# A nanobody against a Bursaphelenchus Roadblock/LAMTOR2 protein

A leucine on a helix lay at the center of this site, within reach of all three binding loops of the starting nanobody. It belonged to the target, a Roadblock/LAMTOR2 domain-containing protein from Bursaphelenchus. All structures and outcomes here were computed, and none was tested in the laboratory.

Target sequence: MRIVESLENVIKLIPEIQSILIVDRDGVPVAGAGEEGRNRPQLTAAYATALEQANRLNIGEQESWVFQYEASQLVVLHSSPFAIFIMATPNANTGLLRQLRERLQPLLKECQLTIAEAQGTA

Starting nanobody: QVQLQESGGGLVQAGGSLRLSCAASGSISGFSLTGWYRQAPGKQRELLASIYDIGYKNYADSVKDRFTISRDNAKNTVYLQINSLKPEDTAVYYCNSKQLDPGFPLYDYWGQGTQVTVSS

The predicted pose of the binder on its target:
């Protein structure tokens, strides 16, 4: 499975998506597609801090965050040890984007296997 | 493998209505988007309406007041209701289905088309 090609196919199915970025628990990019899909240093730098603050709410594990802006929508899907960052047009259907958390699980498994193989543990 | 069969086209007087059907055989479980397109002679194929497997719909601005897309999961069929037809709506109407399988290949299926002719 070509991880980047798979993400490109998701964008072809949901054209309101501008980019998808998969990061590890430290916010380090693993894979991306779309407009500047892998080069989002401000977003990844803020992620660990935002997650820590959200955890202080003590209302359970987060599944997703939705940030609705006037010109864009950012959906963050949490699936330990990864997170998926989806930047989309503001009119994109949020429910459709949130379904990607479940549907992308096989891709996240491939990401995990690829990382383990590169580290010599596979 | 998915095969798409359009039906419901024909000759109709201006102001009339038709319901186009897109029946799919051999459905594959997965994330999907089904759309209706049309192409008039000498023009580019244009998207009219689309519907995702979860029921979320999109319409082109030019037709959103007259056309309605819907799905019947039991019949594995997507419909396009086309009302208040004008001679300008004369075209071949095509069904398309994009399907993202669990391994993430994207399959793109087209029907053969159905002719809609609107007389004045």
């Amino acid at each position: 499975m070509r991880i980047v090609e798979s993400l490109e196919n998701v964008i072809k199915l949901i054209p309101e998506i501008q980019s998808i970025l998969i990061v590890d628990r430290d916010g380090v990019p693993v894979a991306g597609a779309g407009e500047e899909g892998r080069n989002r240093p401000q977003l990844t730098a803020a992620y660990a801090t935002a997650l820590e603050q959200a955890n202080r709410l003590n209302i359970g594990e987060q599944e997703s965050w939705v940030f609705q802006y006037e010109a864009s929508q950012l959906v963050v899907l949490h699936s330990s040890p990864f997170a998926i960052f989806i930047m989309a047009t503001p009119n994109a259907n949020t429910g459709l984007l949130r379904q990607l958390r479940e549907r992308l699980q096989p891709l996240l498994k491939e990401c995990q296997l690829t990382i383990a193989e590169a580290q010599g543990t596979a | 493998q998915v095969q798409l069969q359009e039906s419901g086209g024909g000759l109709v007087q201006a102001g009339g209505s038709l319901r186009l059907s897109c029946a799919a055989s051999g459905s594959i479980s997965g994330f999907s988007l089904t759309g209706w397109y049309r192409q008039a002679p000498g023009k580019q194929r244009e998207l009219l309406a689309s519907i995702y497997d979860i029921g979320y719909k999109n319409y082109a601005d030019s037709v959103k007041d007259r056309f309605t897309i819907s799905r019947d999961n039991a019949k594995n069929t997507v419909y396009l209701q086309i009302n208040s037809l004008k001679p300008e709506d004369t075209a071949v109407y095509y069904c398309n289905s994009k399907q993202l399988d669990p391994g993430f290949p994207l399959y793109d299926y087209w029907g053969q088309g159905t002719q809609v002719t609107v007389s004045s």

Numbering runs sequentially along each chain and follows no antibody scheme. The central leucine, target L13, met binder F31 in CDR1, Y52 in CDR2 and L100 in CDR3. Nearby, binder D53 paired with target R103, while binder F104 lay across target M1, S6, L104, P106 and L107. Each step was made on the best design so far and compared with it.

## Step 1: Y56F+L106V

Y56F+L106V was computed to be strongly unfavorable. In CDR2, Y56 had rested against target N93, and in CDR3, L106 had lain along target N9 and K12. One substitution removed a hydroxyl and the other shortened a side chain, but without a reliable model of the complex, neither could be singled out.

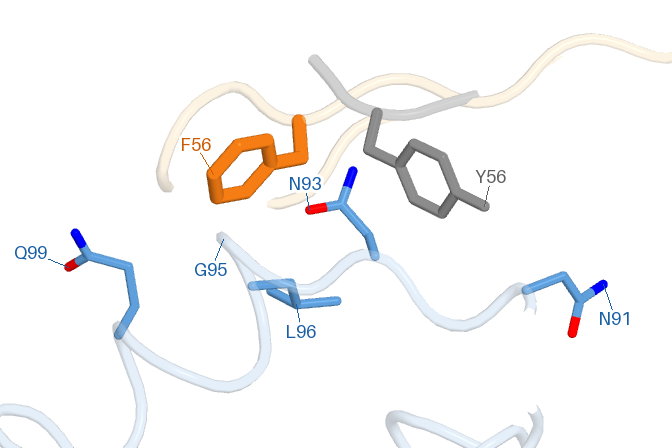
Y56F near target N93 and L96, with the old side chain in gray, the new in orange and target residues in blue. The close-ups each come from a single predicted structure, whose polar contacts are dashed; the description keeps to bonds found in a majority of the models.

## Step 2: F31Q+N58Y+P102Y

Predicted affinity was much lower with F31Q+N58Y+P102Y, and the binder's placement became uncertain. F31 had nestled among target L13, I14, L96, L100 and R103, a largely nonpolar setting that probably suited glutamine poorly. N58 in CDR2 had made no lasting contact and P102 in CDR3 had only grazed target P106, though either tyrosine could have contributed.

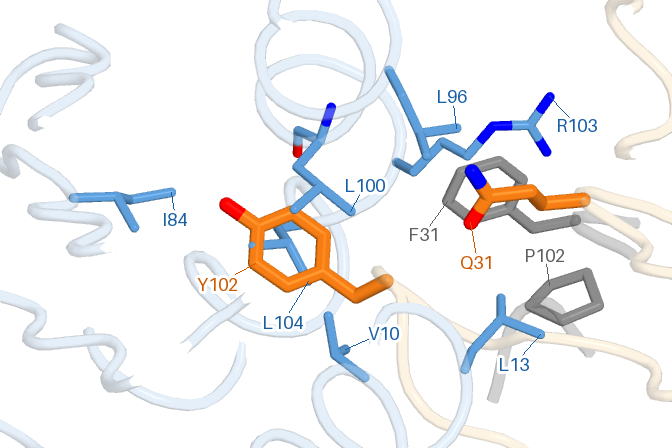
F31Q and P102Y overlaid on the earlier pose, with target L13, L96, L100 and R103.

## Step 3: G30D+L100K+G103Q

The calculation heavily disfavored G30D+L100K+G103Q and gave no dependable pose. Binder L100 had covered target N9, V10 and L13, so lysine may have brought a charge onto a greasy patch. Both glycines had been peripheral, G30 of CDR1 near target R103 and G103 of CDR3 near target M1 and S6, but replacing them could have strained the loops.

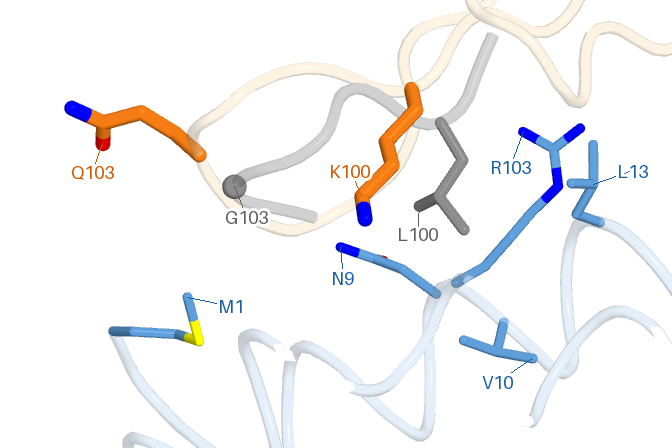
L100K and G103Q overlaid on the earlier pose, with target M1, N9, V10 and L13.

## Step 4: F31G

F31G alone was predicted to diminish binding sharply. The phenylalanine had bridged target L13 and I14 on one side and L96, L100 and R103 on the other, whereas glycine only brushed L13 and R103. This isolated change suggested that the ring supplied important hydrophobic burial.

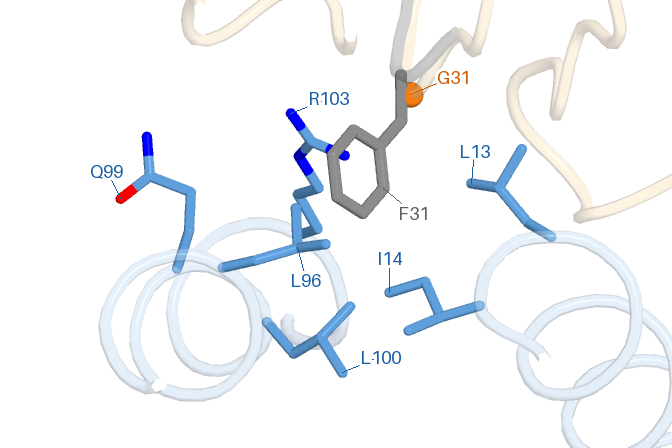
F31G among target L13, I14, L96, L100 and R103.

## Step 5: Y56V

With Y56V, predicted affinity was higher, and this became the best design so far. Valine leaned on target N93 just as tyrosine had, while binder F104 lost its contact with target M1. The contacts therefore did not explain the gain, although a compact nonpolar side chain may have fitted this edge more easily than a ring.

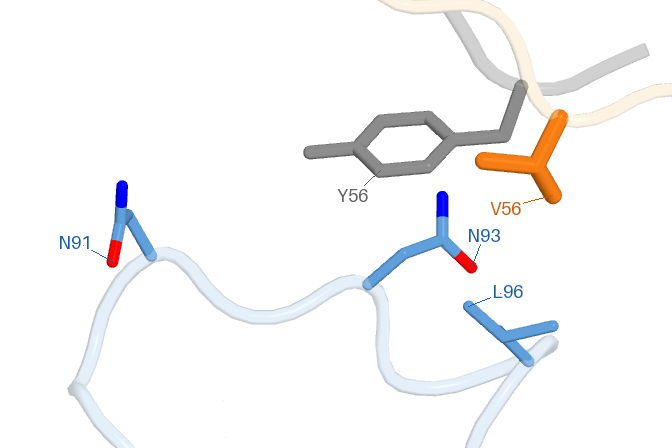
Y56V beside target N91, N93 and L96.

## Step 6: Y52L+D53K

Y52L+D53K proved highly unfavorable in the calculation, leaving no trustworthy pose. Y52 had hydrogen-bonded to the backbone of target L13 and pressed against L13, I14 and L96, and its neighbor D53 had formed a salt bridge with target R103. Leucine has no hydrogen-bonding side chain, and lysine would be expected to repel arginine, so either could have been responsible.

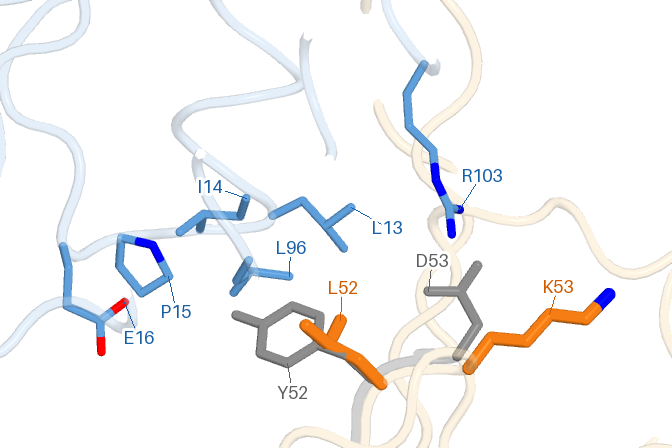
Y52L and D53K overlaid on the earlier pose, with target L13, I14, L96 and R103.

## Step 7: G30D+L106E

A large drop in predicted affinity followed G30D+L106E, and the binding mode was unresolved. In the best design so far, the G30 backbone had hydrogen-bonded to target R103, while L106 had lain against target N9 and K12. Acids near arginine and lysine can look attractive, but exposed charge pairs often fail to repay lost packing or a disturbed loop.

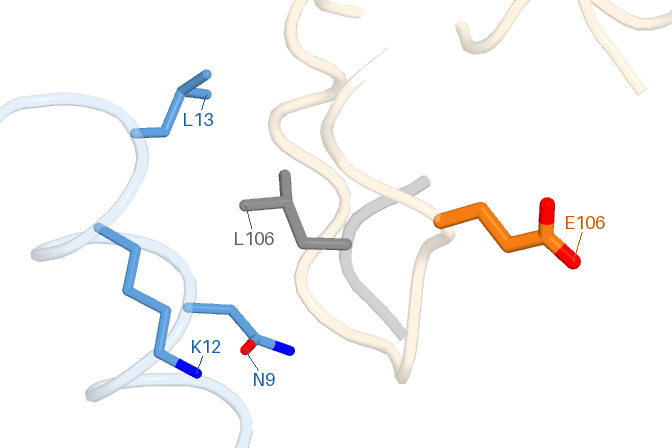
L106E beside target N9, K12 and L13.

## Step 8: F31L+L33F

The CDR1 pair F31L+L33F was disfavored by the calculation. Leucine at 31 kept target L13 but lost the ring's contacts with I14, L96, L100 and R103. Phenylalanine at 33 settled against L13, which the old leucine had only skimmed. Extra contact there apparently could not replace the wider reach of F31, although the two effects were not separated.

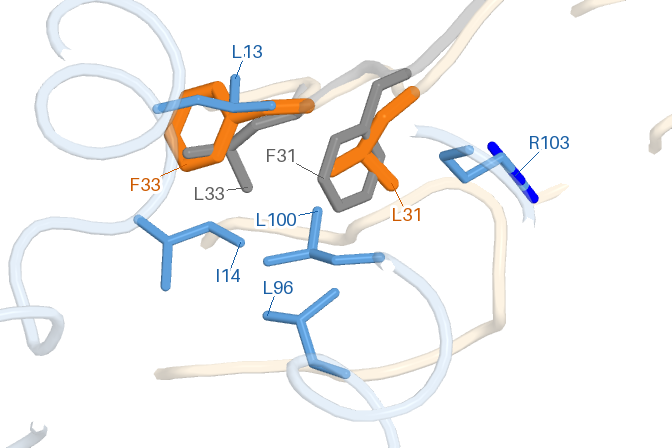
F31L and L33F with target L13, I14, L96, L100 and R103.

## Step 9: Y52E

On its own, Y52E gave a far lower predicted affinity and no credible pose. Tyrosine had combined a hydrogen bond to the target L13 backbone with ring contacts to L13, I14 and L96. Glutamate probably suited neither role, since it offers less nonpolar surface and normally cannot donate a hydrogen bond.

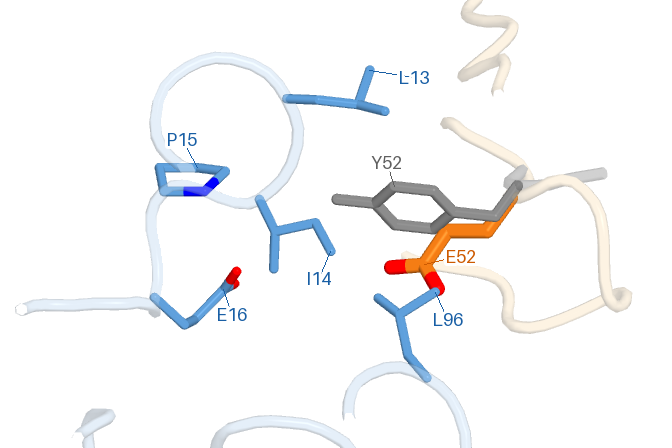
Y52E overlaid on the earlier pose, with target L13, I14, E16 and L96.

## Step 10: V56S

V56S was predicted to diminish binding greatly. Serine traded valine's packing against target N93 for a hydrogen bond to it, and binder L33 gained contact with target L13. The contacts alone did not account for such a loss. An exposed hydrogen bond competes with water, however, so it may have been worth less than valine's nonpolar bulk.

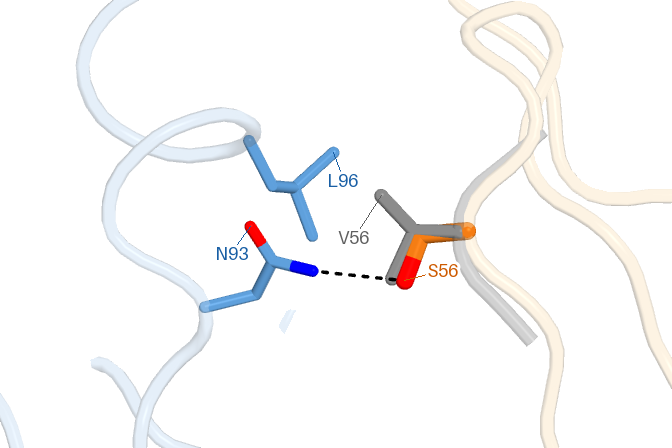
V56S beside target N93 and L96.

## Step 11: Y52W+I54G

The calculation came out strongly against Y52W+I54G and could not place the binder with confidence. Tryptophan remained aromatic but lacked the hydroxyl of Y52, so it may have missed the target L13 backbone or crowded I14 and L96. Further along CDR2, glycine removed the side chain that had covered target L96 and Q99. Either could explain the result.

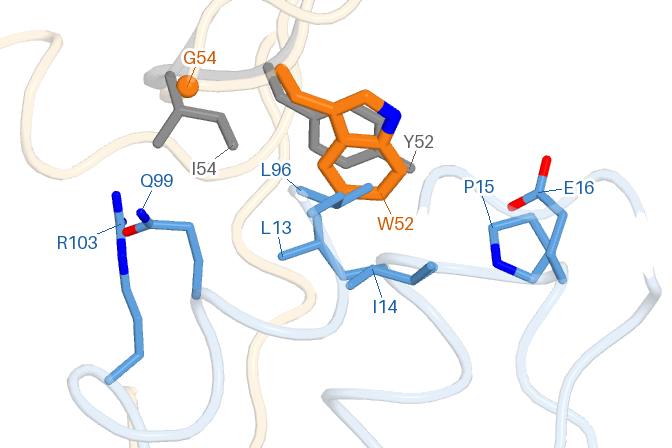
Y52W and I54G overlaid on the earlier pose, with target L13, I14, L96 and Q99.

## Step 12: F31T+D53Y+L100D

Predicted affinity fell steeply with F31T+D53Y+L100D, and no convincing complex emerged. Threonine replaced the ring between target L13 and L96, tyrosine removed the charge that had paired with target R103, and aspartate replaced the leucine over target V10 and L13. With every loop altered, the loss could not be apportioned.

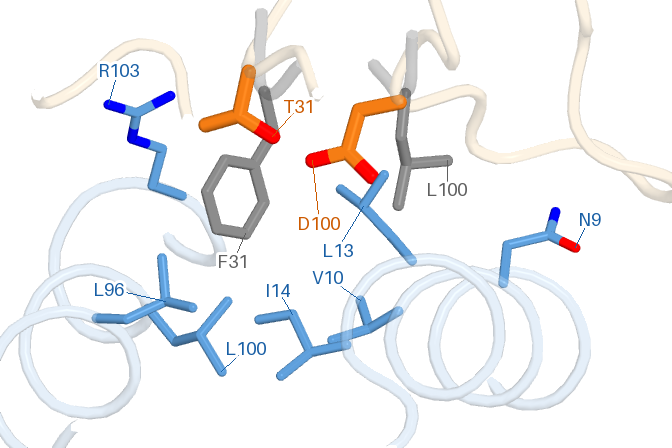
F31T and L100D overlaid on the earlier pose, with target V10, L13, L96 and R103.

## Step 13: L33V+D108E

L33V+D108E was computed to be favorable, and both substitutions were carried forward. Although smaller, V33 sat against target L13 more closely than leucine had. Binder V56 also reached target L96, while F31 lost touch with it, hinting at a small rearrangement. Position 108 in CDR3 made no persistent target contact as either acid. Valine was thus the more visible explanation, but it was never tested alone.

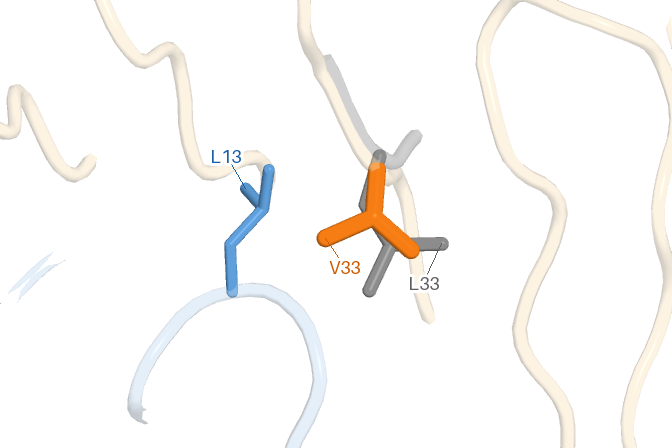
L33V beside target L13.

## Step 14: I28L+G30S+L106F

I28L+G30S+L106F was predicted to boost binding, making it the best design so far. F106 kept the leucine's partners, target N9 and K12, and its ring perhaps offered them a broader surface. S30 hydrogen-bonded to target R103 through its backbone. The preceding design's glycine had only grazed R103, but glycine had made such a bond earlier, so serine was not required for it. Position 28 in CDR1 remained off the interface, and binder V56 lost target L96. The gain could only be credited to the trio.

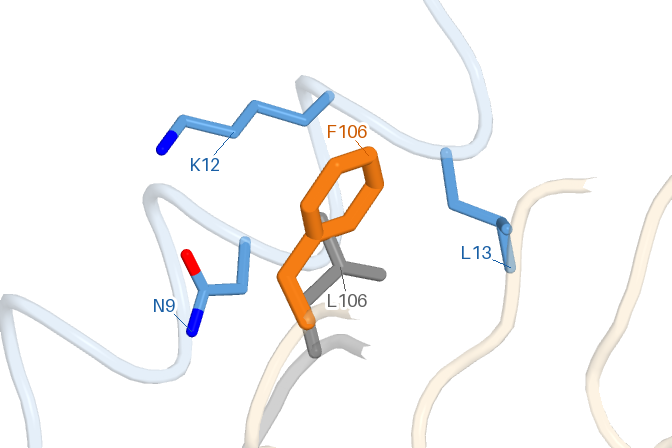
L106F beside target N9, K12 and L13.

## Step 15: S32N+P105G

Predicted affinity was essentially unchanged by S32N+P105G, which was not kept. Before and after, position 32 in CDR1 only skimmed target L13, and position 105 in CDR3 only skimmed target N9. Binder V56 regained target L96 and binder F104 reached target V10, but these extra contacts brought no computed advantage.

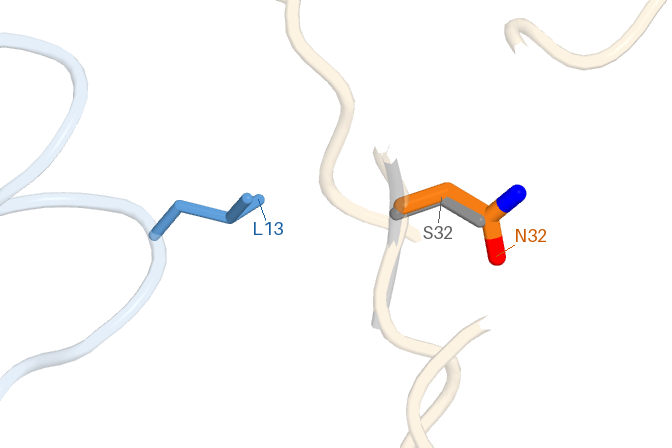
S32N near target L13.

## Step 16: S30Q+Y52T+F106P

S30Q+Y52T+F106P was strongly disfavored by the calculation, with the pose left in doubt. Threonine was probably too short to copy Y52, which had reached the target L13 backbone, I14 and L96. Proline removed the ring lying on target N9 and K12 and may have bent CDR3, while glutamine could have disturbed the backbone bond from position 30 to target R103.

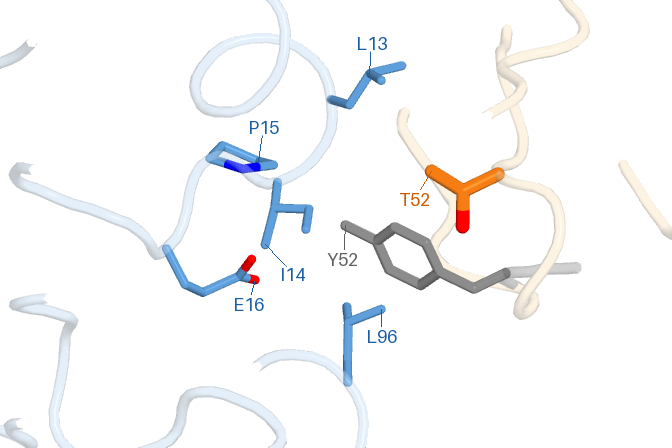
Y52T with target L13, I14, P15 and L96.

## Step 17: S32N

S32N by itself was computed to be about neutral and was not adopted. Like serine, asparagine made only glancing contact with target L13. Together with step 15, this suggested that either small polar side chain was acceptable here.

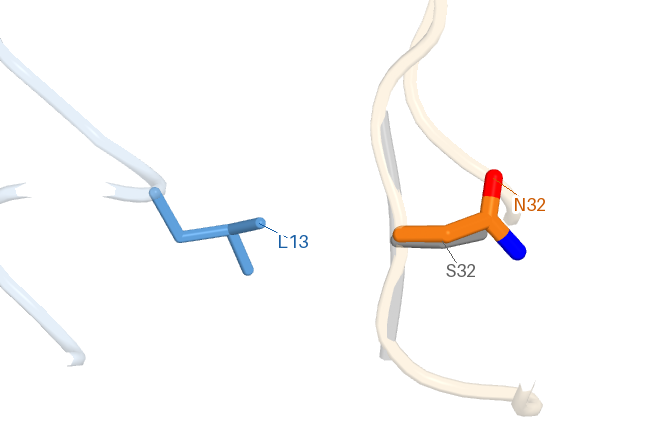
S32N beside target L13.

## The resulting design

The best design overall came from step 14 and carried I28L+G30S+L33V+Y56V+L106F+D108E. Its predicted affinity was much higher than that of the starting nanobody, and its interface was modelled with confidence.

Final nanobody: QVQLQESGGGLVQAGGSLRLSCAASGSLSSFSVTGWYRQAPGKQRELLASIYDIGVKNYADSVKDRFTISRDNAKNTVYLQINSLKPEDTAVYYCNSKQLDPGFPFYEYWGQGTQVTVSS

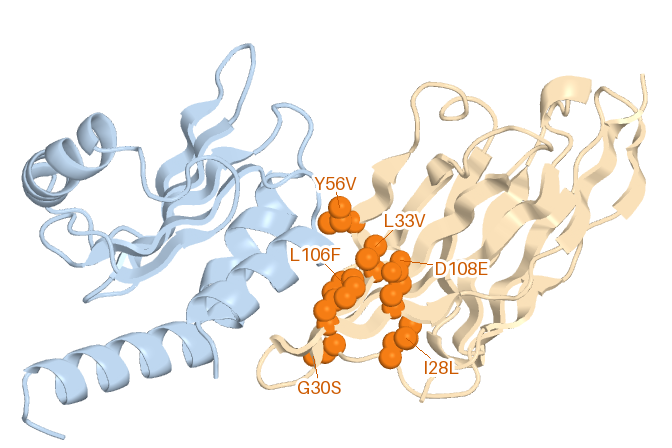
The final complex, with the target in pale blue, the binder in pale orange and side chains that differ from the start as orange spheres.

## What this target wants from a binder

The predictions favored a nonpolar collar around target L13, formed by binder F31, V33 and L100, with Y52 bonding to the L13 backbone. Single substitutions gave the clearest support to a large hydrophobic side chain at 31 and tyrosine at 52, and every variant that replaced either fared worse. They also favored a compact nonpolar residue at 56, where valine beat both tyrosine and serine beside target N93.

Evidence elsewhere was less direct, because substitutions came in groups. The favored design kept an acid at 53 for target R103, isoleucine at 54 over target L96 and Q99, and leucine at 100 over target V10 and L13. It also had a small residue at 30 and phenylalanine at 106 against target N9 and K12. Binder F104 spanned target M1, S6, L104 and L107 and made a backbone hydrogen bond to N9, but was never varied.

The calculations argued against shrinking F31, putting an acid at 52 or trading valine for serine at 56. More tentatively, they disfavored charges at binder 100 and 106, aspartate at 30 and lysine facing target R103. Overall, they favored preserving the aromatic core and refining the fit around its edges.